Researcher: The surface this nanobody covers on an acyl carrier protein from Eubacteriales is mostly helical, a hydrophobic patch flanked by acidic side chains.

The target sequence is MERLLLESMADILETEVEKLNLETEFKTEEYDWDSLKGYAILVMLEEEFQVEMPVDDFIEAKKIQDLFNYIHTHTDR

The starting binder is QVQLVESGGGLVQAGGSLRLSCAASGFLSNIRFIYWYRQAPGKEREWVAAILVRRNVTEYADSVKGRFTISRDNAKNTVYLQMNSLKPEDTAVYYCYVYRRREYWGQGTQVTVSA

Backbone model:
Amino acid sequence: MERLLLESMADILETEVEKLNLETEFKTEEYDWDSLKGYAILVMLEEEFQVEMPVDDFIEAKKIQDLFNYIHTHTDR
Amino acid sequence: QVQLVESGGGLVQAGGSLRLSCAASGFLSNIRFIYWYRQAPGKEREWVAAILVRRNVTEYADSVKGRFTISRDNAKNTVYLQMNSLKPEDTAVYYCYVYRRREYWGQGTQVTVSA
């Protein structure tokens, strides 16, 4: 779970997976953050982890840990 | 492991149109975005357009919005840039670009727009 999430995030953020961890703040200028990257993350969560993260929850997410926690609490469905 | 080949550039008068192609080959699984960038002489390379491959969601630089359209042919692994209402300011080498574990750039195709 964690490894797949980090690898997917590395491609979306256009960086090496070795530079990422769960504490990474992904909505920052370092990653040239824009709405298209946000949309790509929501699509990735649906297609790779079979979870639909509500936009309001995604707006509040700051760290990759927040995405991991959402996946962990919703994958039992 | 990814190869990108641009084509379709040329000389066109202002107000005219061109369609660029970016043919992708090699190991293409898990490519999420395909981008167009351009670089005018003496300037930095600048982003032009992006497409999120799986959903065909597109985004454009303000300077080209309404004039350029990025699209994809799923059957051919080809991305297009339709350029309408061309201006001399659009003169540049146009590159396609993907990121999959590292950067991949095409060789570029020259677009020249005469007044």
């Amino acid at each position: 779970m964690e490894r797949l999430l980090l690898e997917s995030m590395a491609d979306i953020l256009e960086t090496e997976v070795e530079k990422l961890n769960l504490e990474t703040e992904f909505k920052t200028e370092e990653y040239d953050w824009d709405s298209l990257k946000g949309y790509a993350i929501l699509v990735m969560l649906e297609e790779e982890f079979q979870v639909e993260m509500p936009v309001d929850d995604f707006i509040e997410a700051k760290k990759i840990q927040d995405l991991f926690n959402y996946i962990h609490t919703h994958t039992d469905r | 492991q990814v190869q990108l080949v641009e084509s379709g550039g040329g000389l066109v008068q202002a107000g005219g149109s061109l369609r660029l192609s970016c043919a992708a080959s090699g190991f293409l699984s898990n490519i999420r975005f395909i981008y167009w960038y351009r670089q005018a002489p003496g300037k930095e390379r600048e982003w032009v357009a992006a497409i999120l491959v799986r959903r065909n969601v597109t985004e454009y630089a303000d300077s080209v919005k309404g004039r350029f359209t990025i699209s994809r042919d799923n059957a051919k692994n080809t991305v297009y840039l339709q350029m309408n209402s061309l201006k001399p300011e659009d003169t540049a080498v146009y590159y396609c670009y993907v990121y999959r574990r590292r950067e991949y750039w095409g060789q570029g195709t020259q677009v020249t727009v005469s007044a």

Modeller: All structures and binding effects here are computed, not measured. Numbering runs sequentially along each chain, without an antibody scheme. The binder's CDR1 and CDR2 cover target Ile12, Leu36, Tyr39, Ala40 and Val43 and reach the acidic stretch from Glu46 to Glu48. CDR3 faces target Asp11, Glu14 and Thr15.

Researcher: What happens if the binder's Tyr35 goes to Trp, Arg54 to Lys and Arg55 to Pro?

Modeller: The modelled interface deteriorates sharply. Tyr35 hydrogen-bonds to target Glu14, both arginines form salt bridges with Glu47, and Arg55 also reaches Glu46 and Val43. Proline has no charge and constrains the loop, which may contribute, but the variant has no reliable placement from which to read new contacts.

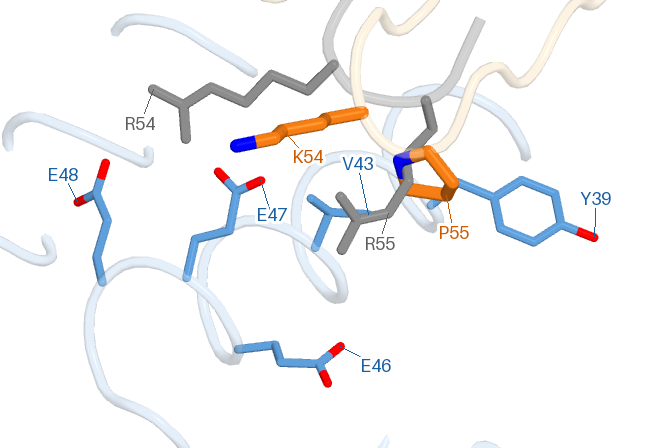
Arg55 to Pro and Arg54 to Lys near target Val43, Glu46 and Glu47, with old side chains gray, new ones orange and target residues blue. The close-ups each come from a single predicted structure, whose polar contacts are dashed; only those that persist from model to model count as bonds in the text.

Researcher: And Arg32 to Glu with Tyr99 to His?

Modeller: There is a large deterioration, with no dependable pose. Arg32 hydrogen-bonds to target Ser8, lies against Ile12 and pairs with Glu48, which would probably repel a glutamate. Tyr99 covers target Asp11, Glu14 and Thr15 and hydrogen-bonds to the Thr15 backbone, a reach histidine may lack.

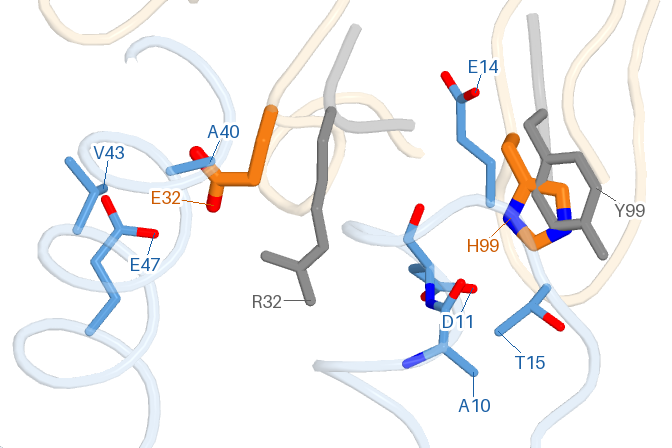
Tyr99 to His and Arg32 to Glu, with target Asp11, Glu14, Thr15 and Glu47.

Researcher: What about Arg32 to Met and Arg55 to Phe?

Modeller: The modelled interface deteriorates, and the binder's position is uncertain. Both replacements could make hydrophobic contacts, but neither can form the arginines' salt bridges to target Glu46, Glu47 and Glu48. The missing charge is a plausible cause.

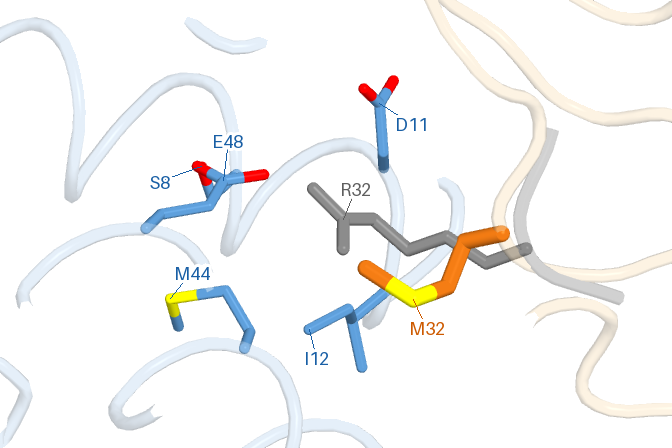
Arg32 to Met beside target Ser8, Ile12 and Glu48.

Researcher: How does Val57 to Ile with Tyr99 to Arg fare?

Modeller: It makes the modelled interface much worse, leaving no trustworthy pose. Val57 rests against target Leu36 and Tyr39, and isoleucine adds only one carbon. Losing the flat ring at 99 seems the bigger disturbance, even with acids nearby to attract arginine, though the changes aren't separated.

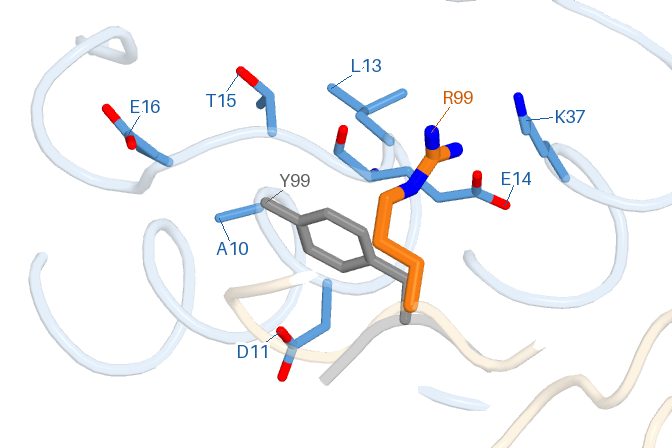
Tyr99 to Arg near target Asp11, Glu14 and Thr15, with the variant laid onto the baseline's pose.

Researcher: Suppose Arg55 becomes Ser, and both Tyr99 and Arg101 become Asn.

Modeller: The modelled interface deteriorates badly, and no clear pose emerges. Short polar side chains probably cannot replace Arg55's salt bridges or Tyr99's broad contact. Arg101 binds target Asp11 through its backbone, which asparagine could in principle also do.

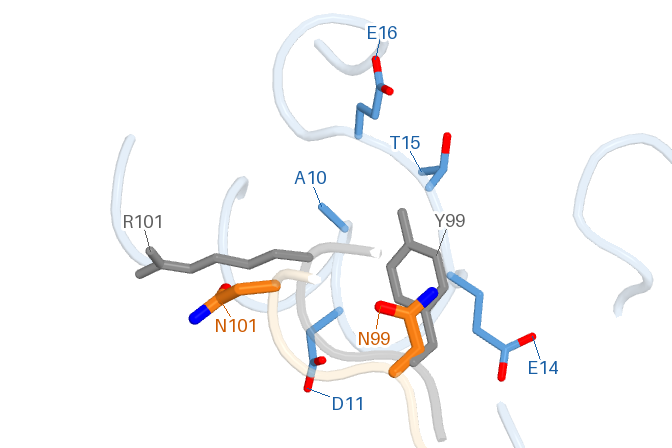
Tyr99 to Asn and Arg101 to Asn near target Asp11, Glu14 and Thr15.

Researcher: What do Phe33 to Ile and Arg100 to Lys do?

Modeller: The modelled interface improves greatly, and this becomes the baseline. Phe33 touches target Ile12, Leu36, Lys37 and Ala40, whereas isoleucine touches only Ala40. Lys100 keeps the salt bridge to Asp11. Elsewhere, binder Glu59 gains a hydrogen bond to target Ser35, and binder Tyr97 settles against Glu14. Perhaps the smaller residue at 33 lets the binder seat better, but neither change is tested alone.

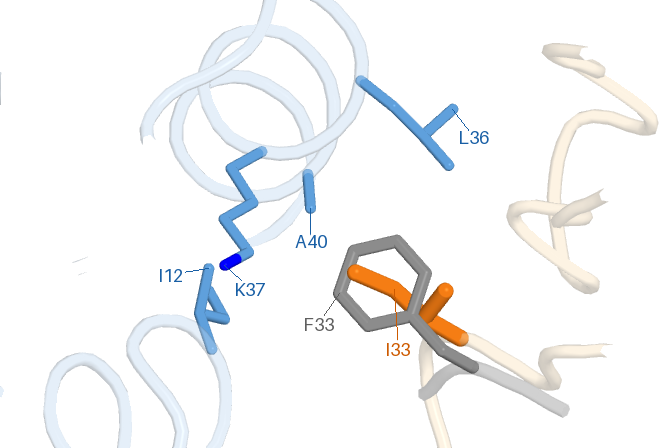
Phe33 to Ile among target Ile12, Leu36, Lys37 and Ala40.

Researcher: And Glu59 to Thr together with Glu103 to Arg?

Modeller: These improve the modelled interface, so both carry forward. In CDR2, Thr59 stays against target Leu36 but loses the bond to Ser35. In CDR3, Glu103 has no lasting contact, and arginine only grazes target Glu14. The contacts explain little, though shedding negative charge may suit this acidic target.

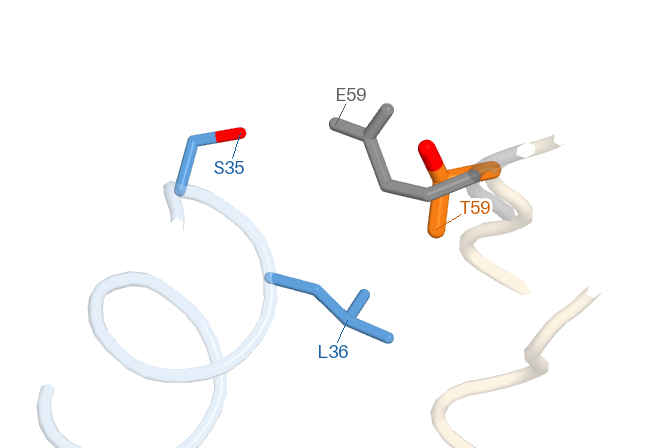
Glu59 to Thr beside target Ser35 and Leu36.

Researcher: What comes of Tyr99 to Phe and Arg103 to Gln?

Modeller: The modelled interface holds about level, and the baseline stays. Phenylalanine still covers target Asp11, Glu14 and Thr15, without the backbone hydrogen bond. Gln103 makes no stable contact, and binder Arg54 lies less closely against Glu47. This suggests that the ring at 99 matters more than its hydroxyl.

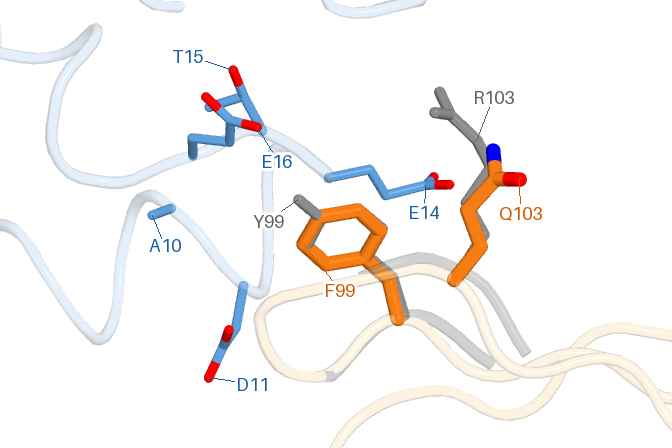
Tyr99 to Phe and Arg103 to Gln, with target Asp11, Glu14 and Thr15.

Researcher: How about Arg32 to Tyr, Arg54 to Pro and Arg55 to Phe?

Modeller: A steep deterioration follows in the modelled interface. Tyr32 and Pro54 lose hold of the target, while Phe55 keeps only Val43. The arginines' salt bridges to Asp11, Glu46, Glu47 and Glu48 disappear. Binder Ile31 moves against Val43 and Glu47, and Ile33 shifts from Ala40 to Leu36, apparently without compensating.

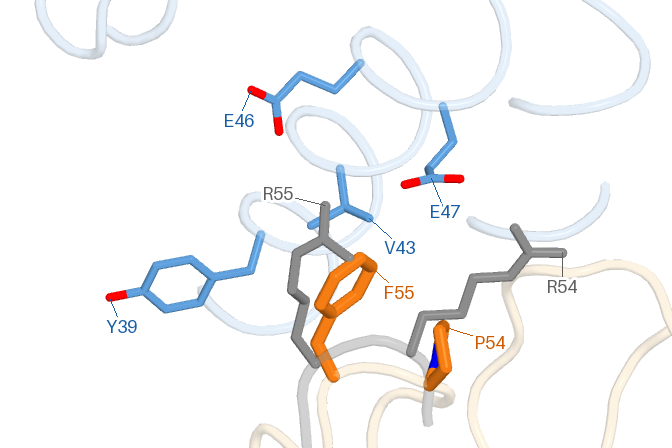
Arg55 to Phe and Arg54 to Pro near target Val43, Glu46 and Glu47.

Researcher: What if Tyr35 goes to Asn and Leu52 to Phe?

Modeller: The modelled interface deteriorates. Asn35 loses the hydrogen bond to target Glu14 and merely brushes Leu36. Phe52 adds Val43 to leucine's contacts with Tyr39 and Ala40, but its neighbours rearrange: binder Ile33 leaves Ala40, Arg55 leaves Val43, and Arg54 switches from Glu47 to Glu48. Either the lost bond or crowding by the ring could be responsible.

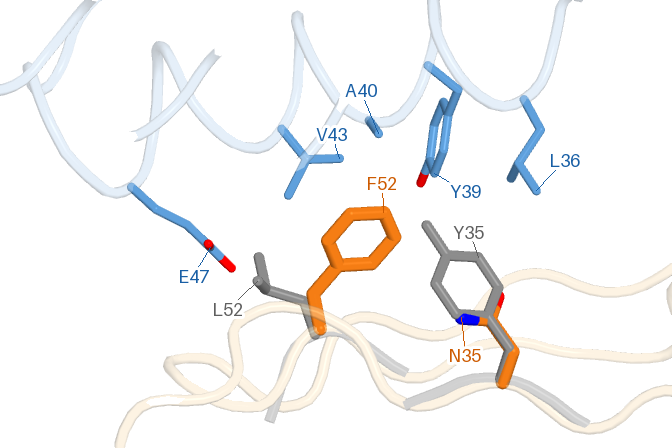
Leu52 to Phe and Tyr35 to Asn near target Leu36, Tyr39, Ala40 and Val43, with the old binder laid onto the new pose.

Researcher: And Tyr35 to Arg with Arg101 to Leu?

Modeller: The modelled interface is essentially unchanged, so neither is kept. Arg35 replaces the hydrogen bond with salt bridges to target Glu14 and Asp34, but sits near the positive Lys37. Leu101 loses the backbone bond to Asp11, while binder Ile33 gains Leu36. Gains and losses may cancel.

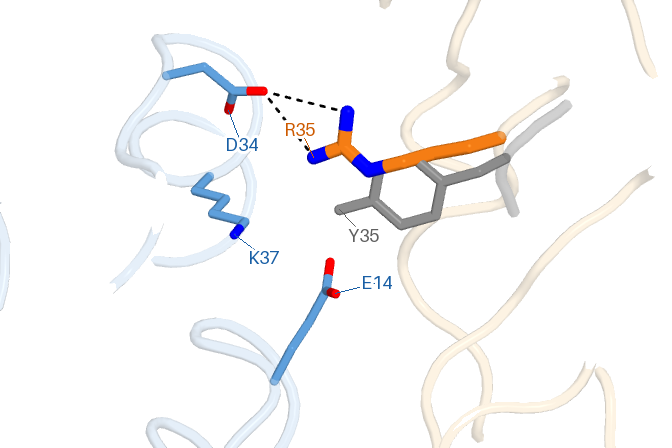
Tyr35 to Arg among target Glu14, Asp34 and Lys37.

Researcher: What about Arg54 to Asn and Thr59 to Ile?

Modeller: Here the modelled interface deteriorates. Asn54 trades a salt bridge and close contact with target Glu47 for a hydrogen bond. Ile59 keeps Leu36 and adds Tyr39, yet that extra hydrophobic contact brings no net benefit. Which change costs more is unresolved.

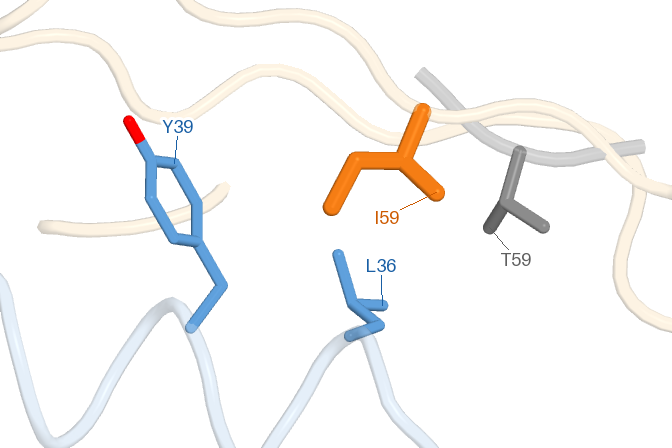
Thr59 to Ile beside target Leu36 and Tyr39.

Researcher: How do Ile34 to Leu, Arg54 to Ser and Val57 to Ile turn out?

Modeller: The modelled interface improves, and all three enter the baseline. Ser54 hydrogen-bonds to target Glu47, so a salt bridge from this position is evidently dispensable. Ile57 keeps Tyr39 but loses Leu36. Position 34 in CDR1 has no persistent target contact before or after, so any effect is presumably indirect. The contacts don't account for the gain. Ile57's presence here does point toward Arg99 as the trouble in their earlier pairing.

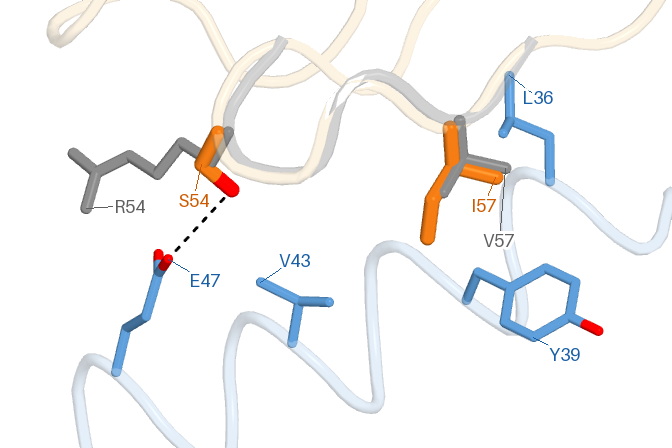
Val57 to Ile and Arg54 to Ser near target Leu36, Tyr39 and Glu47.

Researcher: What happens with Arg32 to Gly, Ser54 to Asn and Arg55 to Met?

Modeller: The result is a deterioration of the modelled interface. Gly32 gives up target Ser8, Ile12 and Glu48. Asn54 keeps the hydrogen bond to Glu47, and Met55 keeps Val43 but cannot pair with Glu46 or Glu47. Binder Ile33 gains Leu36 and Lys37, which seemingly cannot offset the lost arginines.

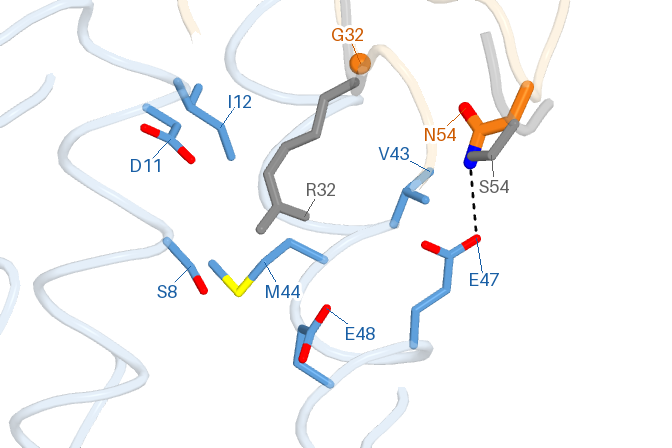
Arg32 to Gly and Ser54 to Asn near target Ser8, Ile12, Glu47 and Glu48.

Researcher: And proline in place of both Ile33 and Tyr97?

Modeller: The modelled interface deteriorates severely, with no credible pose. Ile33 normally meets target Ala40, while Tyr97 lies against Glu14 and hydrogen-bonds to it. Proline cannot supply that bond, and its rigid backbone may distort the bases of CDR1 and CDR3.

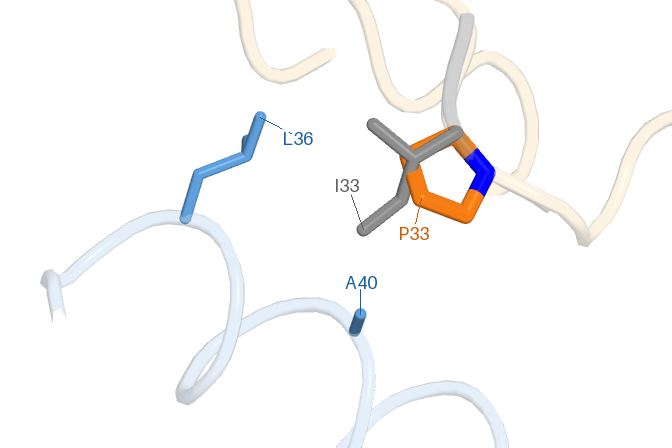
Ile33 to Pro near target Leu36 and Ala40, with the variant laid onto the baseline's pose.

Researcher: What about Arg55 to Lys with Tyr99 to His?

Modeller: They bring a large deterioration in the modelled interface. Lys55 still touches target Val43 but, despite its charge, loses the salt bridges to Glu46 and Glu47. His99 keeps Glu14 and Thr15, losing Asp11 and the backbone bond. Binder Arg32 picks up Glu47 but drops its bond to Ser8, and Tyr97 loosens against Glu14. Similar chemistry apparently isn't enough without the same reach and shape.

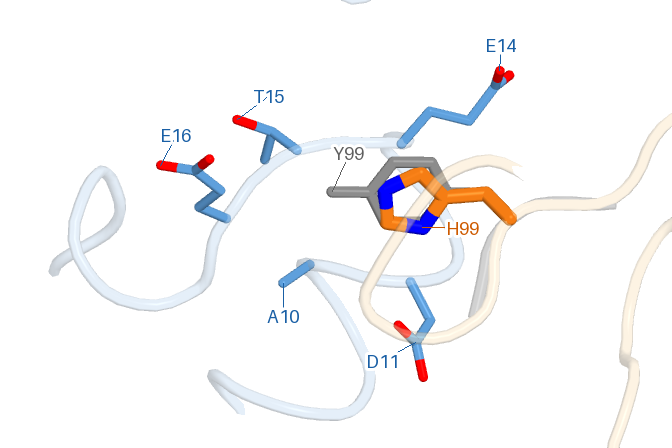
Tyr99 to His near target Asp11, Glu14 and Thr15.

Researcher: Which design comes out best overall?

Modeller: The one carrying Phe33 to Ile, Ile34 to Leu, Arg54 to Ser, Val57 to Ile, Glu59 to Thr, Arg100 to Lys and Glu103 to Arg. Its interface is confidently predicted and far better than the start's.

Its sequence is QVQLVESGGGLVQAGGSLRLSCAASGFLSNIRILYWYRQAPGKEREWVAAILVSRNITTYADSVKGRFTISRDNAKNTVYLQMNSLKPEDTAVYYCYVYKRRRYWGQGTQVTVSA

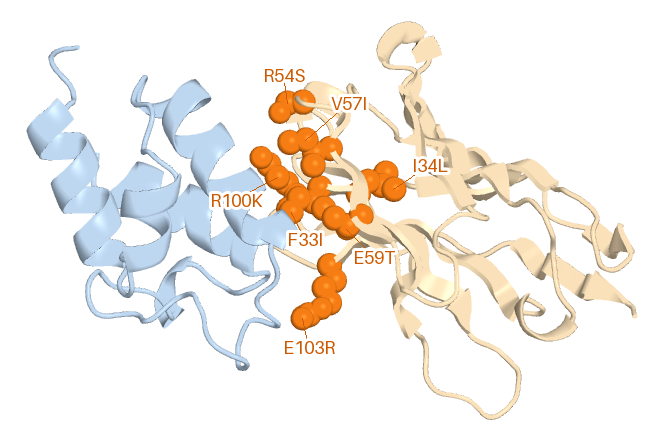
The whole final complex, with the target pale blue, the binder pale orange and side chains that differ from the start as orange spheres.

Researcher: So what does this target want from a binder?

Modeller: The predictions favor arginines at binder positions 32 and 55, lying across target Ile12 and Val43 and pairing with Glu46 to Glu48. Every variant replacing either deteriorates, though always alongside other changes. They also favor a six-membered aromatic ring at 99, Tyr or Phe, over target Asp11, Glu14 and Thr15. Target Glu14 suits hydrogen-bond donors, here binder Tyr35 and Tyr97, with arginine tolerated at 35.

Over target Leu36, Tyr39 and Ala40, the favored set is modest in size: binder Ile33, Leu52, Ile57 and Thr59, with Ser54 nearby bonding to Glu47. The predictions argue against prolines in the binding loops, added negative charge, and trading the arginines at 32 and 55 for hydrophobic contact. Since the changes all come in groups, these preferences remain inferences.